Client: My target is a polyketide cyclase / dehydrase and lipid transport protein from Actinoalloteichus hymeniacidonis: MSAVARVPALWMSEVGGHQTDVWVSAAKRMDGWRVRIEGGHLVAGIVSAEVFPADALELSTAVGSGGRLVVAGRHLGEHRAVRVDRPAYDLEIAMLAGGDLLGRWLVRPEFLATLAGLLRRAASALDAREATT

My starting nanobody is: QVQLVETGGGLVQAGGSLRLSCAASGNISSFLAMGWYRQAPGKQRELVAAIYRRGSIEYADSVQGRFTISRDNAKNAVYLQMNSLTPEDTAVYFCNAFAVSPGRPNSESNYWGQGTQVTVSS

Computed backbone of the complex, before any changes:
Amino acid sequence: MSAVARVPALWMSEVGGHQTDVWVSAAKRMDGWRVRIEGGHLVAGIVSAEVFPADALELSTAVGSGGRLVVAGRHLGEHRAVRVDRPAYDLEIAMLAGGDLLGRWLVRPEFLATLAGLLRRAASALDAREATT
Amino acid sequence: QVQLVETGGGLVQAGGSLRLSCAASGNISSFLAMGWYRQAPGKQRELVAAIYRRGSIEYADSVQGRFTISRDNAKNAVYLQMNSLTPEDTAVYFCNAFAVSPGRPNSESNYWGQGTQVTVSS
Repeated sequence: MSAVARVPALWMSEVGGHQTDVWVSAAKRMDGWRVRIEGGHLVAGIVSAEVFPADALELSTAVGSGGRLVVAGRHLGEHRAVRVDRPAYDLEIAMLAGGDLLGRWLVRPEFLATLAGLLRRAASALDAREATT
Repeated sequence: QVQLVETGGGLVQAGGSLRLSCAASGNISSFLAMGWYRQAPGKQRELVAAIYRRGSIEYADSVQGRFTISRDNAKNAVYLQMNSLTPEDTAVYFCNAFAVSPGRPNSESNYWGQGTQVTVSS
């Protein structure tokens, strides 16, 4: 199974948006697999968070239903929150650390089913892989 | 304001055990993760153990099999059972909560206790 896939997204600054992508991939750790979610960021390049497969499944459900959800992840030893919300037309993804907004991305409705599918497939494949090892 | 109170630190002989406790209080709508970090003199703070909202648990490699984290959701408390202690476990242990306070977006934050000293004598 491919571990890397993406959807178009708009990284949002104070003054407007910049066209980029959100990526979903597998991340191997000493104690098992994680789902890595990354967003393009004009200043930082890429902002990342790794979440447990079960949390990625919850995110997939929230993306598909337009619900609000926050899960905890980590990146480089630090906790990061991944929040999804749909306050208006587009889905909003945010990554936060220590109360600071690290990045905010808008994903258009036509890509939400794809994004939910990427999260679900990555999480389900990793769960099955971990269960057989 | 969120407060974390650690208890249970102290001096123990190598091979011994200690149990750390941490209770969170204050205006918190949910915990995303709770856990323990430690910092030895001259070293960076490192994760020891974390327990996540859905029950997943993470341990540092150096403590796997010797330490056990557990949680009491009704009390917003987390515990660390430390067995088979060695002098290398000597550090200040900090309770950590990654939590959401009631209110608007930007309420996700890390909260830290003041730390409790654990000293393991040889």

How does it sit?

Consultant: The structures, and every verdict on binding, are computed rather than measured. Numbering runs sequentially along each chain, without an antibody scheme.

The binder's Leu32, Tyr52 and Phe98 rest on target strands around Ala72. Its Glu58 forms salt bridges with target Arg29 and Arg74, its Glu108 with target Arg83, and its Arg53 with the target's own Glu58.

Client: Would one anticipate a drop in predicted binding with glutamine in place of binder Glu58?

Consultant: Yes, the variant is predicted to bind less well. It has no reliable pose, but removing this CDR2 charge probably costs the salt bridges to the target arginines.

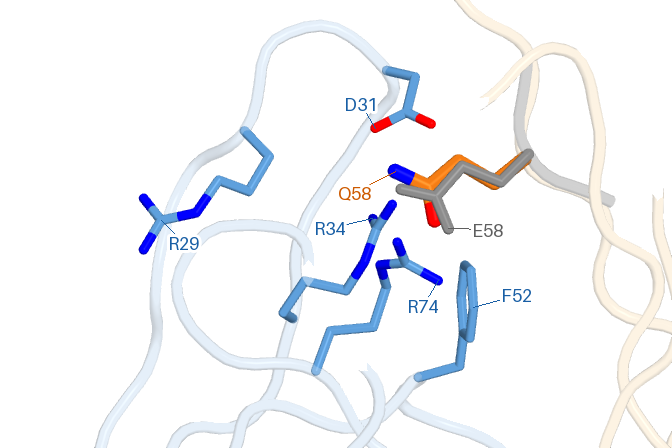
Glutamine (orange) replaces binder Glu58 (gray) near target Arg29, Asp31 and Arg74 (blue). The close-ups each come from a single predicted structure, whose polar contacts are dashed; a bond that most other predictions lack is treated as absent in the text.

Client: Tell me if lysine in place of Leu32, glutamate in place of Ser56 and glutamine in place of Glu58 compromise binding.

Consultant: Yes, predicted binding is compromised, and the placement is uncertain. Originally Leu32 touches target Val70 and Ala72, and Ser56 touches target Phe52. Charges may suit these nonpolar partners poorly, though the glutamine alone already hurts.

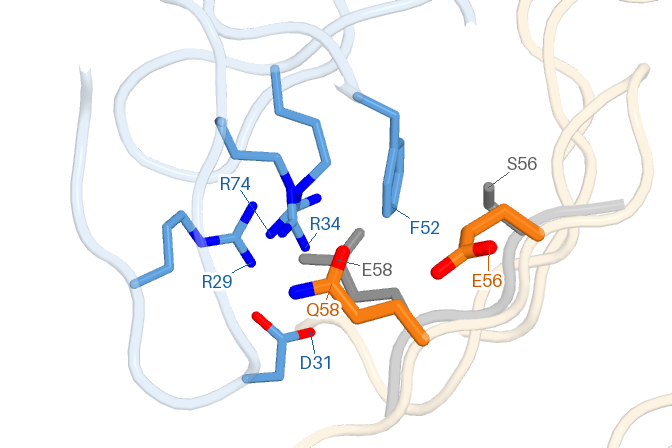
Binder Gln58 and Glu56 are overlaid on the earlier pose near target Phe52 and Arg74.

Client: With arginine in place of Tyr52, tryptophan in place of Phe98 and threonine in place of Ser109, should we expect improvement?

Consultant: No, expect a decline. Both rings that meet target Ala72 and His79 change, but no dependable pose emerges and no single mutation can be blamed.

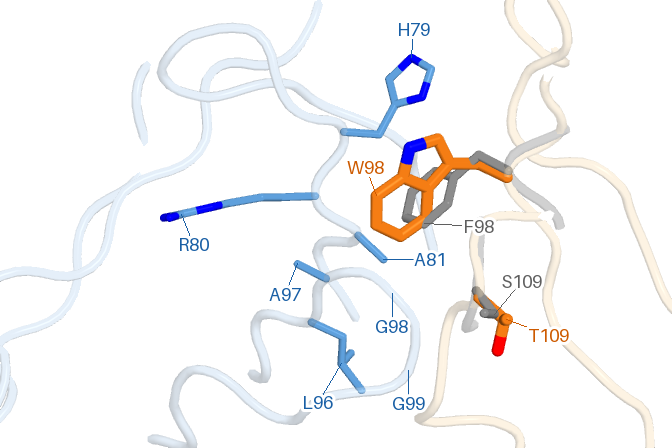
Binder Trp98 and Thr109 are overlaid on the earlier pose near target His79, Ala81 and Gly99.

Client: Should tryptophan in place of Tyr52 be avoided?

Consultant: Yes, predicted binding drops. The tyrosine fits against target Phe52, Ala72 and His79. A larger ring may crowd them, although its position is unresolved.

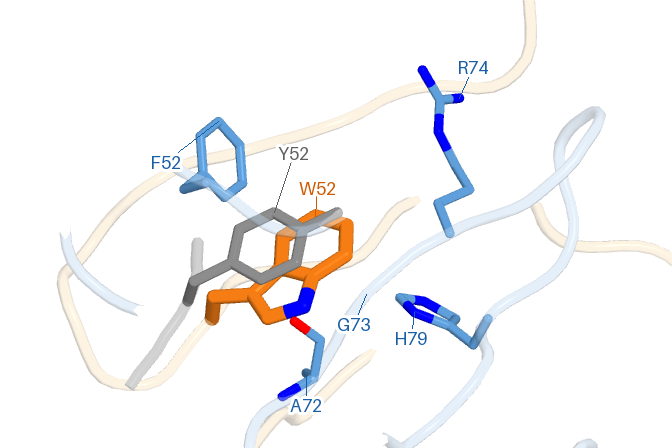
Tryptophan replaces binder Tyr52 near target Phe52, Ala72 and His79.

Client: Would one anticipate a drop in predicted binding with tyrosine in place of Phe98?

Consultant: No, comparable binding is predicted. The ring keeps target Ala72 and Ala81 but leaves His79 and Arg80, and binder Tyr52 also loses His79. The hydroxyl brings no evident benefit, so the starting design remains the current lead.

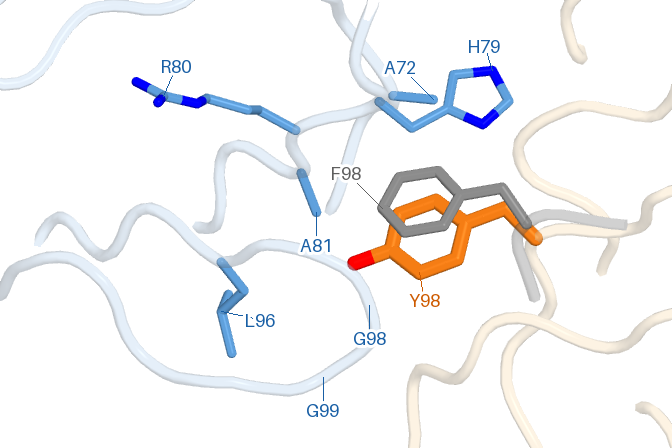
Tyrosine replaces binder Phe98 near target Ala72, His79 and Ala81.

Client: Tell me if serine in place of Arg54 compromises binding.

Consultant: It doesn't; predicted binding strengthens greatly, making this the current lead. Arginine's salt bridge to target Glu58 gives way to serine packing against target Ala54 and hydrogen bonding to Asp55. Binder Tyr52 gains a hydrogen bond to target Arg74, while binder Glu58 loses target Arg29. A small polar residue apparently fits this helix better.

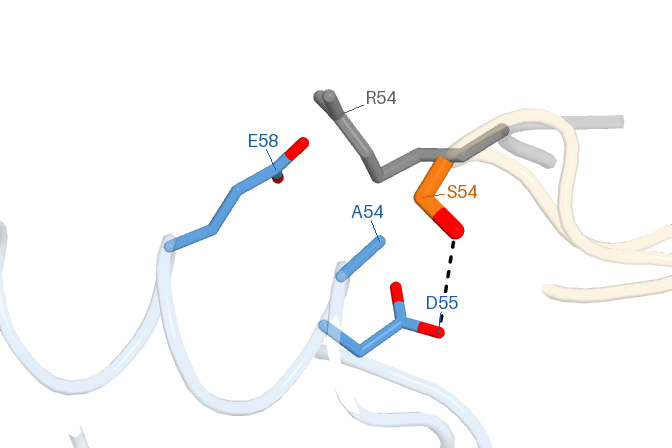
Serine replaces binder Arg54 near target Ala54, Asp55 and Glu58.

Client: With arginine in place of Phe98, histidine in place of Asn106 and asparagine in place of Ser107, should we expect improvement?

Consultant: No, expect a steep decline, with no trustworthy pose. Losing Phe98's packing or Asn106's hydrogen bond to target Arg83 could each contribute.

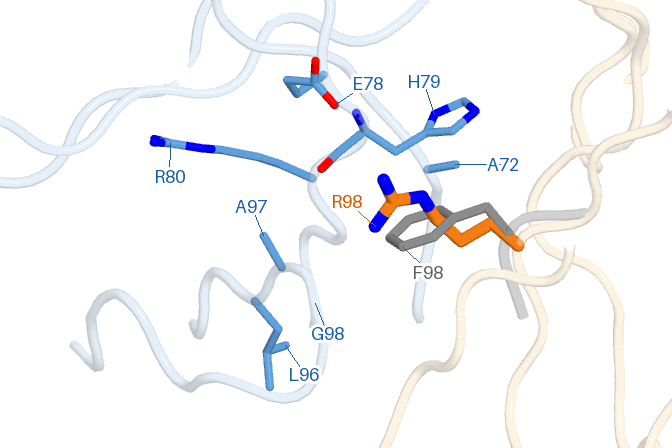
Arginine replacing binder Phe98 is overlaid on the earlier pose near target Ala72, His79 and Arg80.

Client: Should valine in place of Tyr52 be avoided?

Consultant: Yes, predicted binding drops sharply. Valine still touches target Phe52 and Ala72 but loses His79 and the hydrogen bond to Arg74. Since tryptophan also does worse, tyrosine's particular shape and hydroxyl seem to matter.

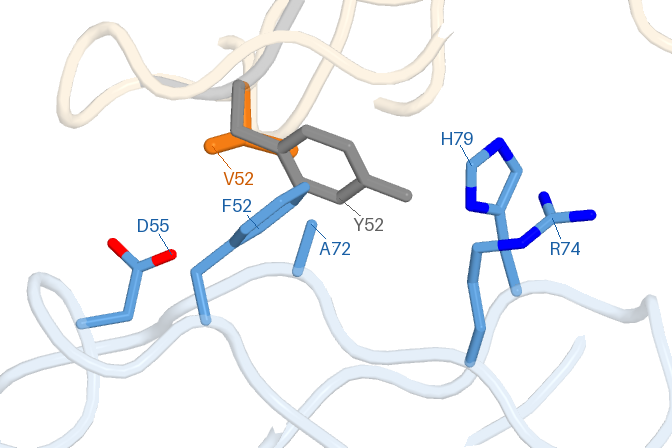
Valine replaces binder Tyr52 near target Phe52, Ala72 and Arg74.

Client: Would one anticipate a drop in predicted binding with serine in place of Phe98?

Consultant: Yes, the variant is predicted to bind far less well. It cannot be placed reliably, but serine is presumably too small to cover target Ala72, His79, Arg80 and Ala81 as phenylalanine does.

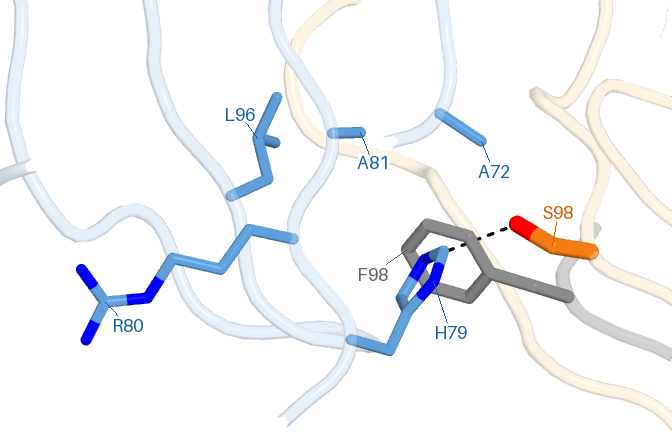
Serine replaces binder Phe98 near target Ala72, His79 and Ala81.

Client: Tell me if isoleucine in place of Ala33 compromises binding.

Consultant: Yes, predicted binding is compromised. Isoleucine presses on target Ala72 and His79, which alanine only grazes. Binder Arg53 and Asn110 gain hydrogen bonds, while Tyr52 loses target His79. These contacts do not readily explain the decline.

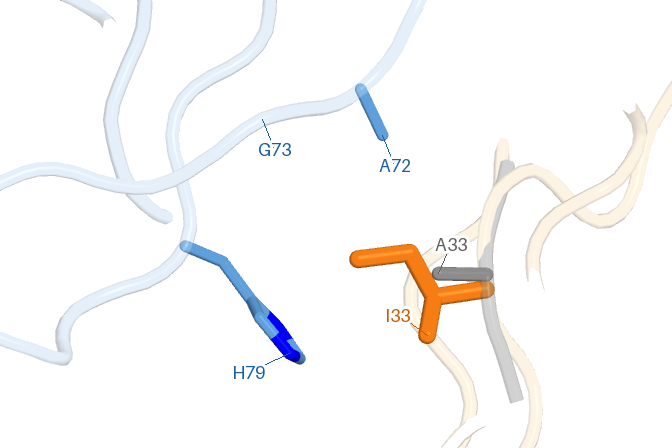
Isoleucine replaces binder Ala33 near target Ala72 and His79.

Client: If we introduce valine in place of Glu108, should we expect improvement?

Consultant: Yes, improvement is expected, and this becomes the current lead. In the preceding lead, glutamate touches target Ala81 and Leu96 without its original salt bridge. Valine lies against target Leu96 and Ala97, and the backbone hydrogen bond shifts from Gly99 to Gly98. This nonpolar patch probably prefers an uncharged partner, even though binder Tyr52 and Asn106 lose some packing.

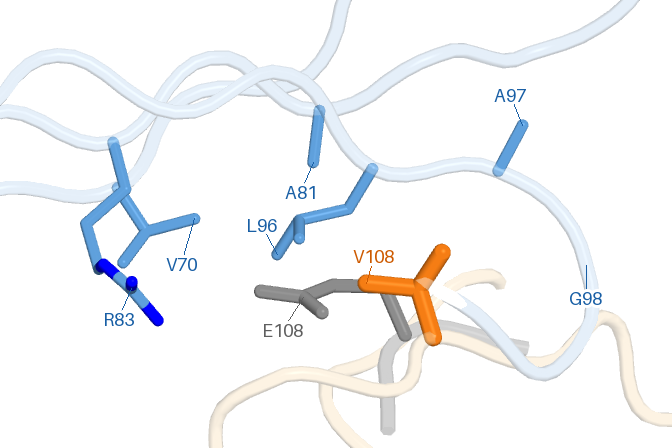
Valine replaces binder Glu108 near target Leu96, Ala97 and Gly98.

Client: Should phenylalanine in place of Arg53, with tyrosines in place of Ser54 and Ser56, be avoided?

Consultant: Yes, predicted binding drops steeply. The tyrosines find packing, but Arg53's salt bridge to target Glu58 and Ser54's hydrogen bond to target Asp55 disappear. Together, the rings seem a poor trade beside this acidic helix.

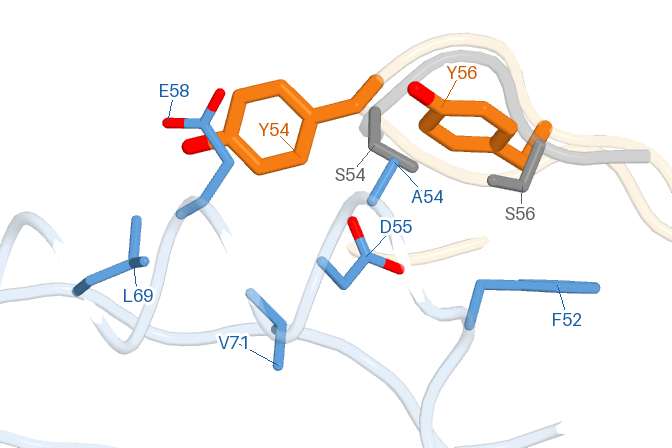
Tyrosines replace binder Ser54 and Ser56 near target Phe52, Asp55, Glu58 and Leu69.

Client: Would one anticipate a drop in predicted binding with serine in place of Ala33, lysine in place of Ser107 and aspartate in place of Asn110?

Consultant: No, predicted binding improves, and all three join the current lead. Where contact was marginal, Ser33 and Asp110 now hydrogen bond to target His79, and Lys107 rests on target Gly99. Polar partners plausibly suit the histidine, but this variant cannot apportion credit.

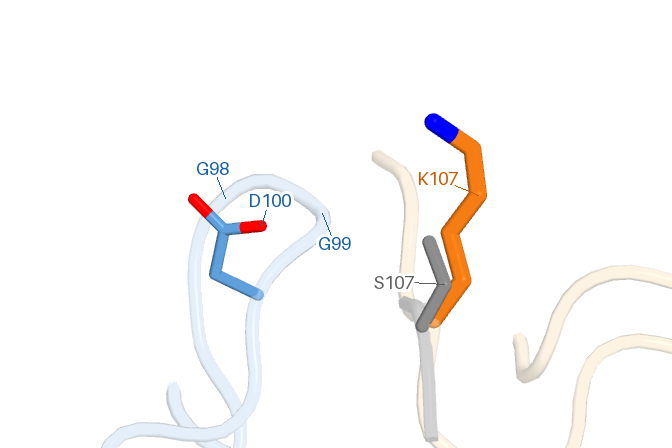
Lysine replaces binder Ser107 near target Gly98, Gly99 and Asp100.

Client: Tell me if aspartate in place of Pro105 compromises binding.

Consultant: Yes, predicted binding suffers. Proline's backbone hydrogen bonds to target Arg83, whereas aspartate only brushes Arg68 and Arg83. Proline's rigidity may hold CDR3 in position for that bond.

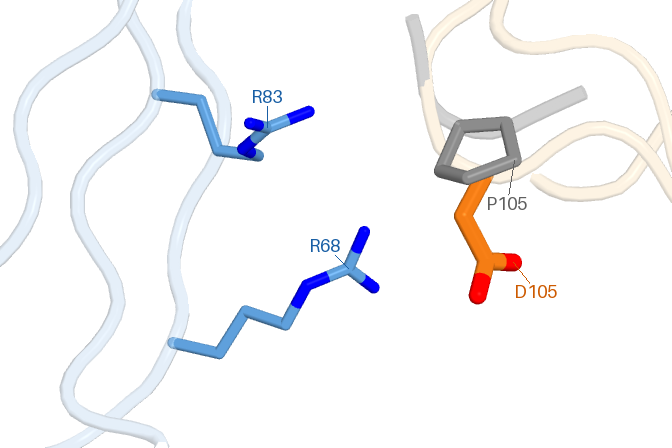
Aspartate replaces binder Pro105 near target Arg68 and Arg83.

Client: If we introduce serine in place of Asp110, should we expect improvement?

Consultant: No, expect a decline. The shorter serine loses the hydrogen bond to target His79. Although binder Tyr52 regains packing there, the result suggests that aspartate contributes in its own right.

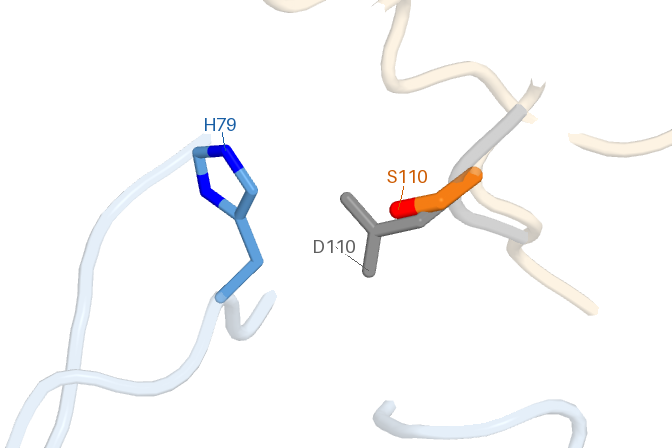
Serine replaces binder Asp110 near target His79.

Client: Should arginine in place of Tyr59, glutamine in place of Asn96 and leucine in place of Val108 be avoided?

Consultant: Yes, together they greatly lower predicted binding. Leucine adds packing on target Arg80 and Ala81 but loses valine's backbone hydrogen bond, which in the current lead goes to Gly99. Hydrogen bonds from binder Ser33 to target His79 and binder Tyr52 to target Arg74 also vanish. Positions 59 and 96 scarcely reach the target, yet any of the mutations could be responsible.

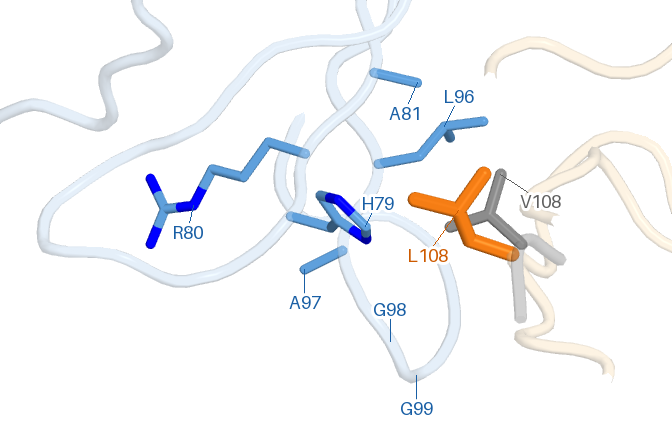
Leucine replaces binder Val108 near target Arg80, Ala81, Leu96 and Ala97.

Client: Would one anticipate a drop in predicted binding with threonine in place of Asn106?

Consultant: Yes, the variant is predicted to bind less well. Threonine is probably too short to keep asparagine's hydrogen bond to target Arg83, and new contact between binder Val100 and target Val70 does not compensate.

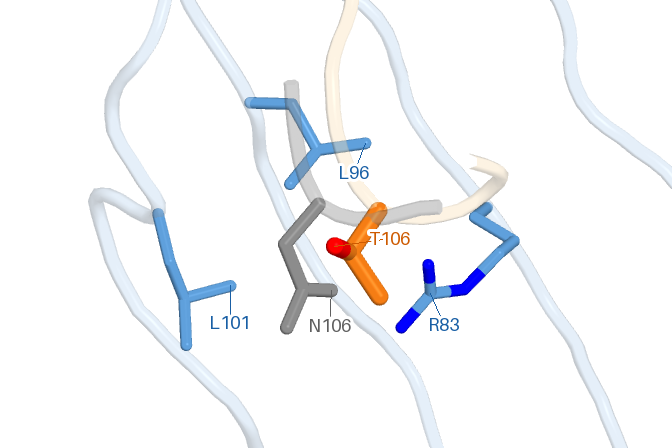
Threonine replaces binder Asn106 near target Arg83 and Leu96.

Client: Which design comes out best?

Consultant: The one carrying Ser33, Ser54, Lys107, Val108 and Asp110, predicted to bind far better than the start, with a confidently modelled interface: QVQLVETGGGLVQAGGSLRLSCAASGNISSFLSMGWYRQAPGKQRELVAAIYRSGSIEYADSVQGRFTISRDNAKNAVYLQMNSLTPEDTAVYFCNAFAVSPGRPNKVSDYWGQGTQVTVSS

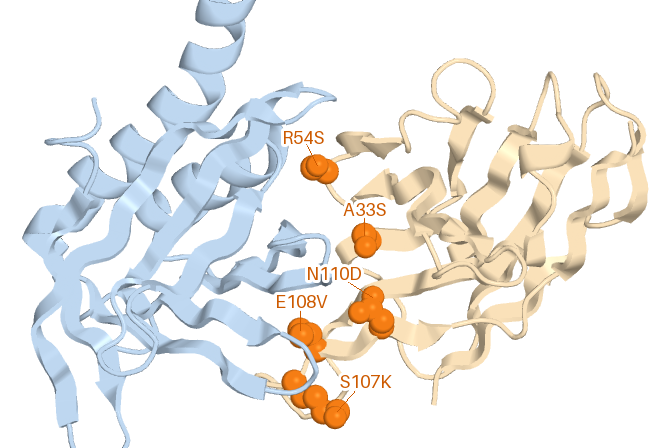
The final complex shows the target in pale blue, the binder in pale orange and the mutated side chains as orange spheres.

Client: What does this target want from a binder?

Consultant: The predictions favor aromatic rings over the strands around target Ala72: tyrosine at binder position 52, and phenylalanine or tyrosine at 98. Nonpolar Val108 suits target Leu96 and Ala97.

Around that core, they favor matched polar partners: binder Glu58 for target Arg74, small Ser54 for target Asp55, Asp110 for target His79, and Asn106 and the Pro105 backbone for target Arg83. Binder Ser33, Arg53 and Lys107 also make contacts, but their individual worth is untested.

They argue against neutralizing binder Glu58, swapping either ring for a small residue, enlarging Tyr52, or putting bulky side chains at 33 or 54. Extra packing repeatedly fails to improve predicted binding when established hydrogen bonds are lost.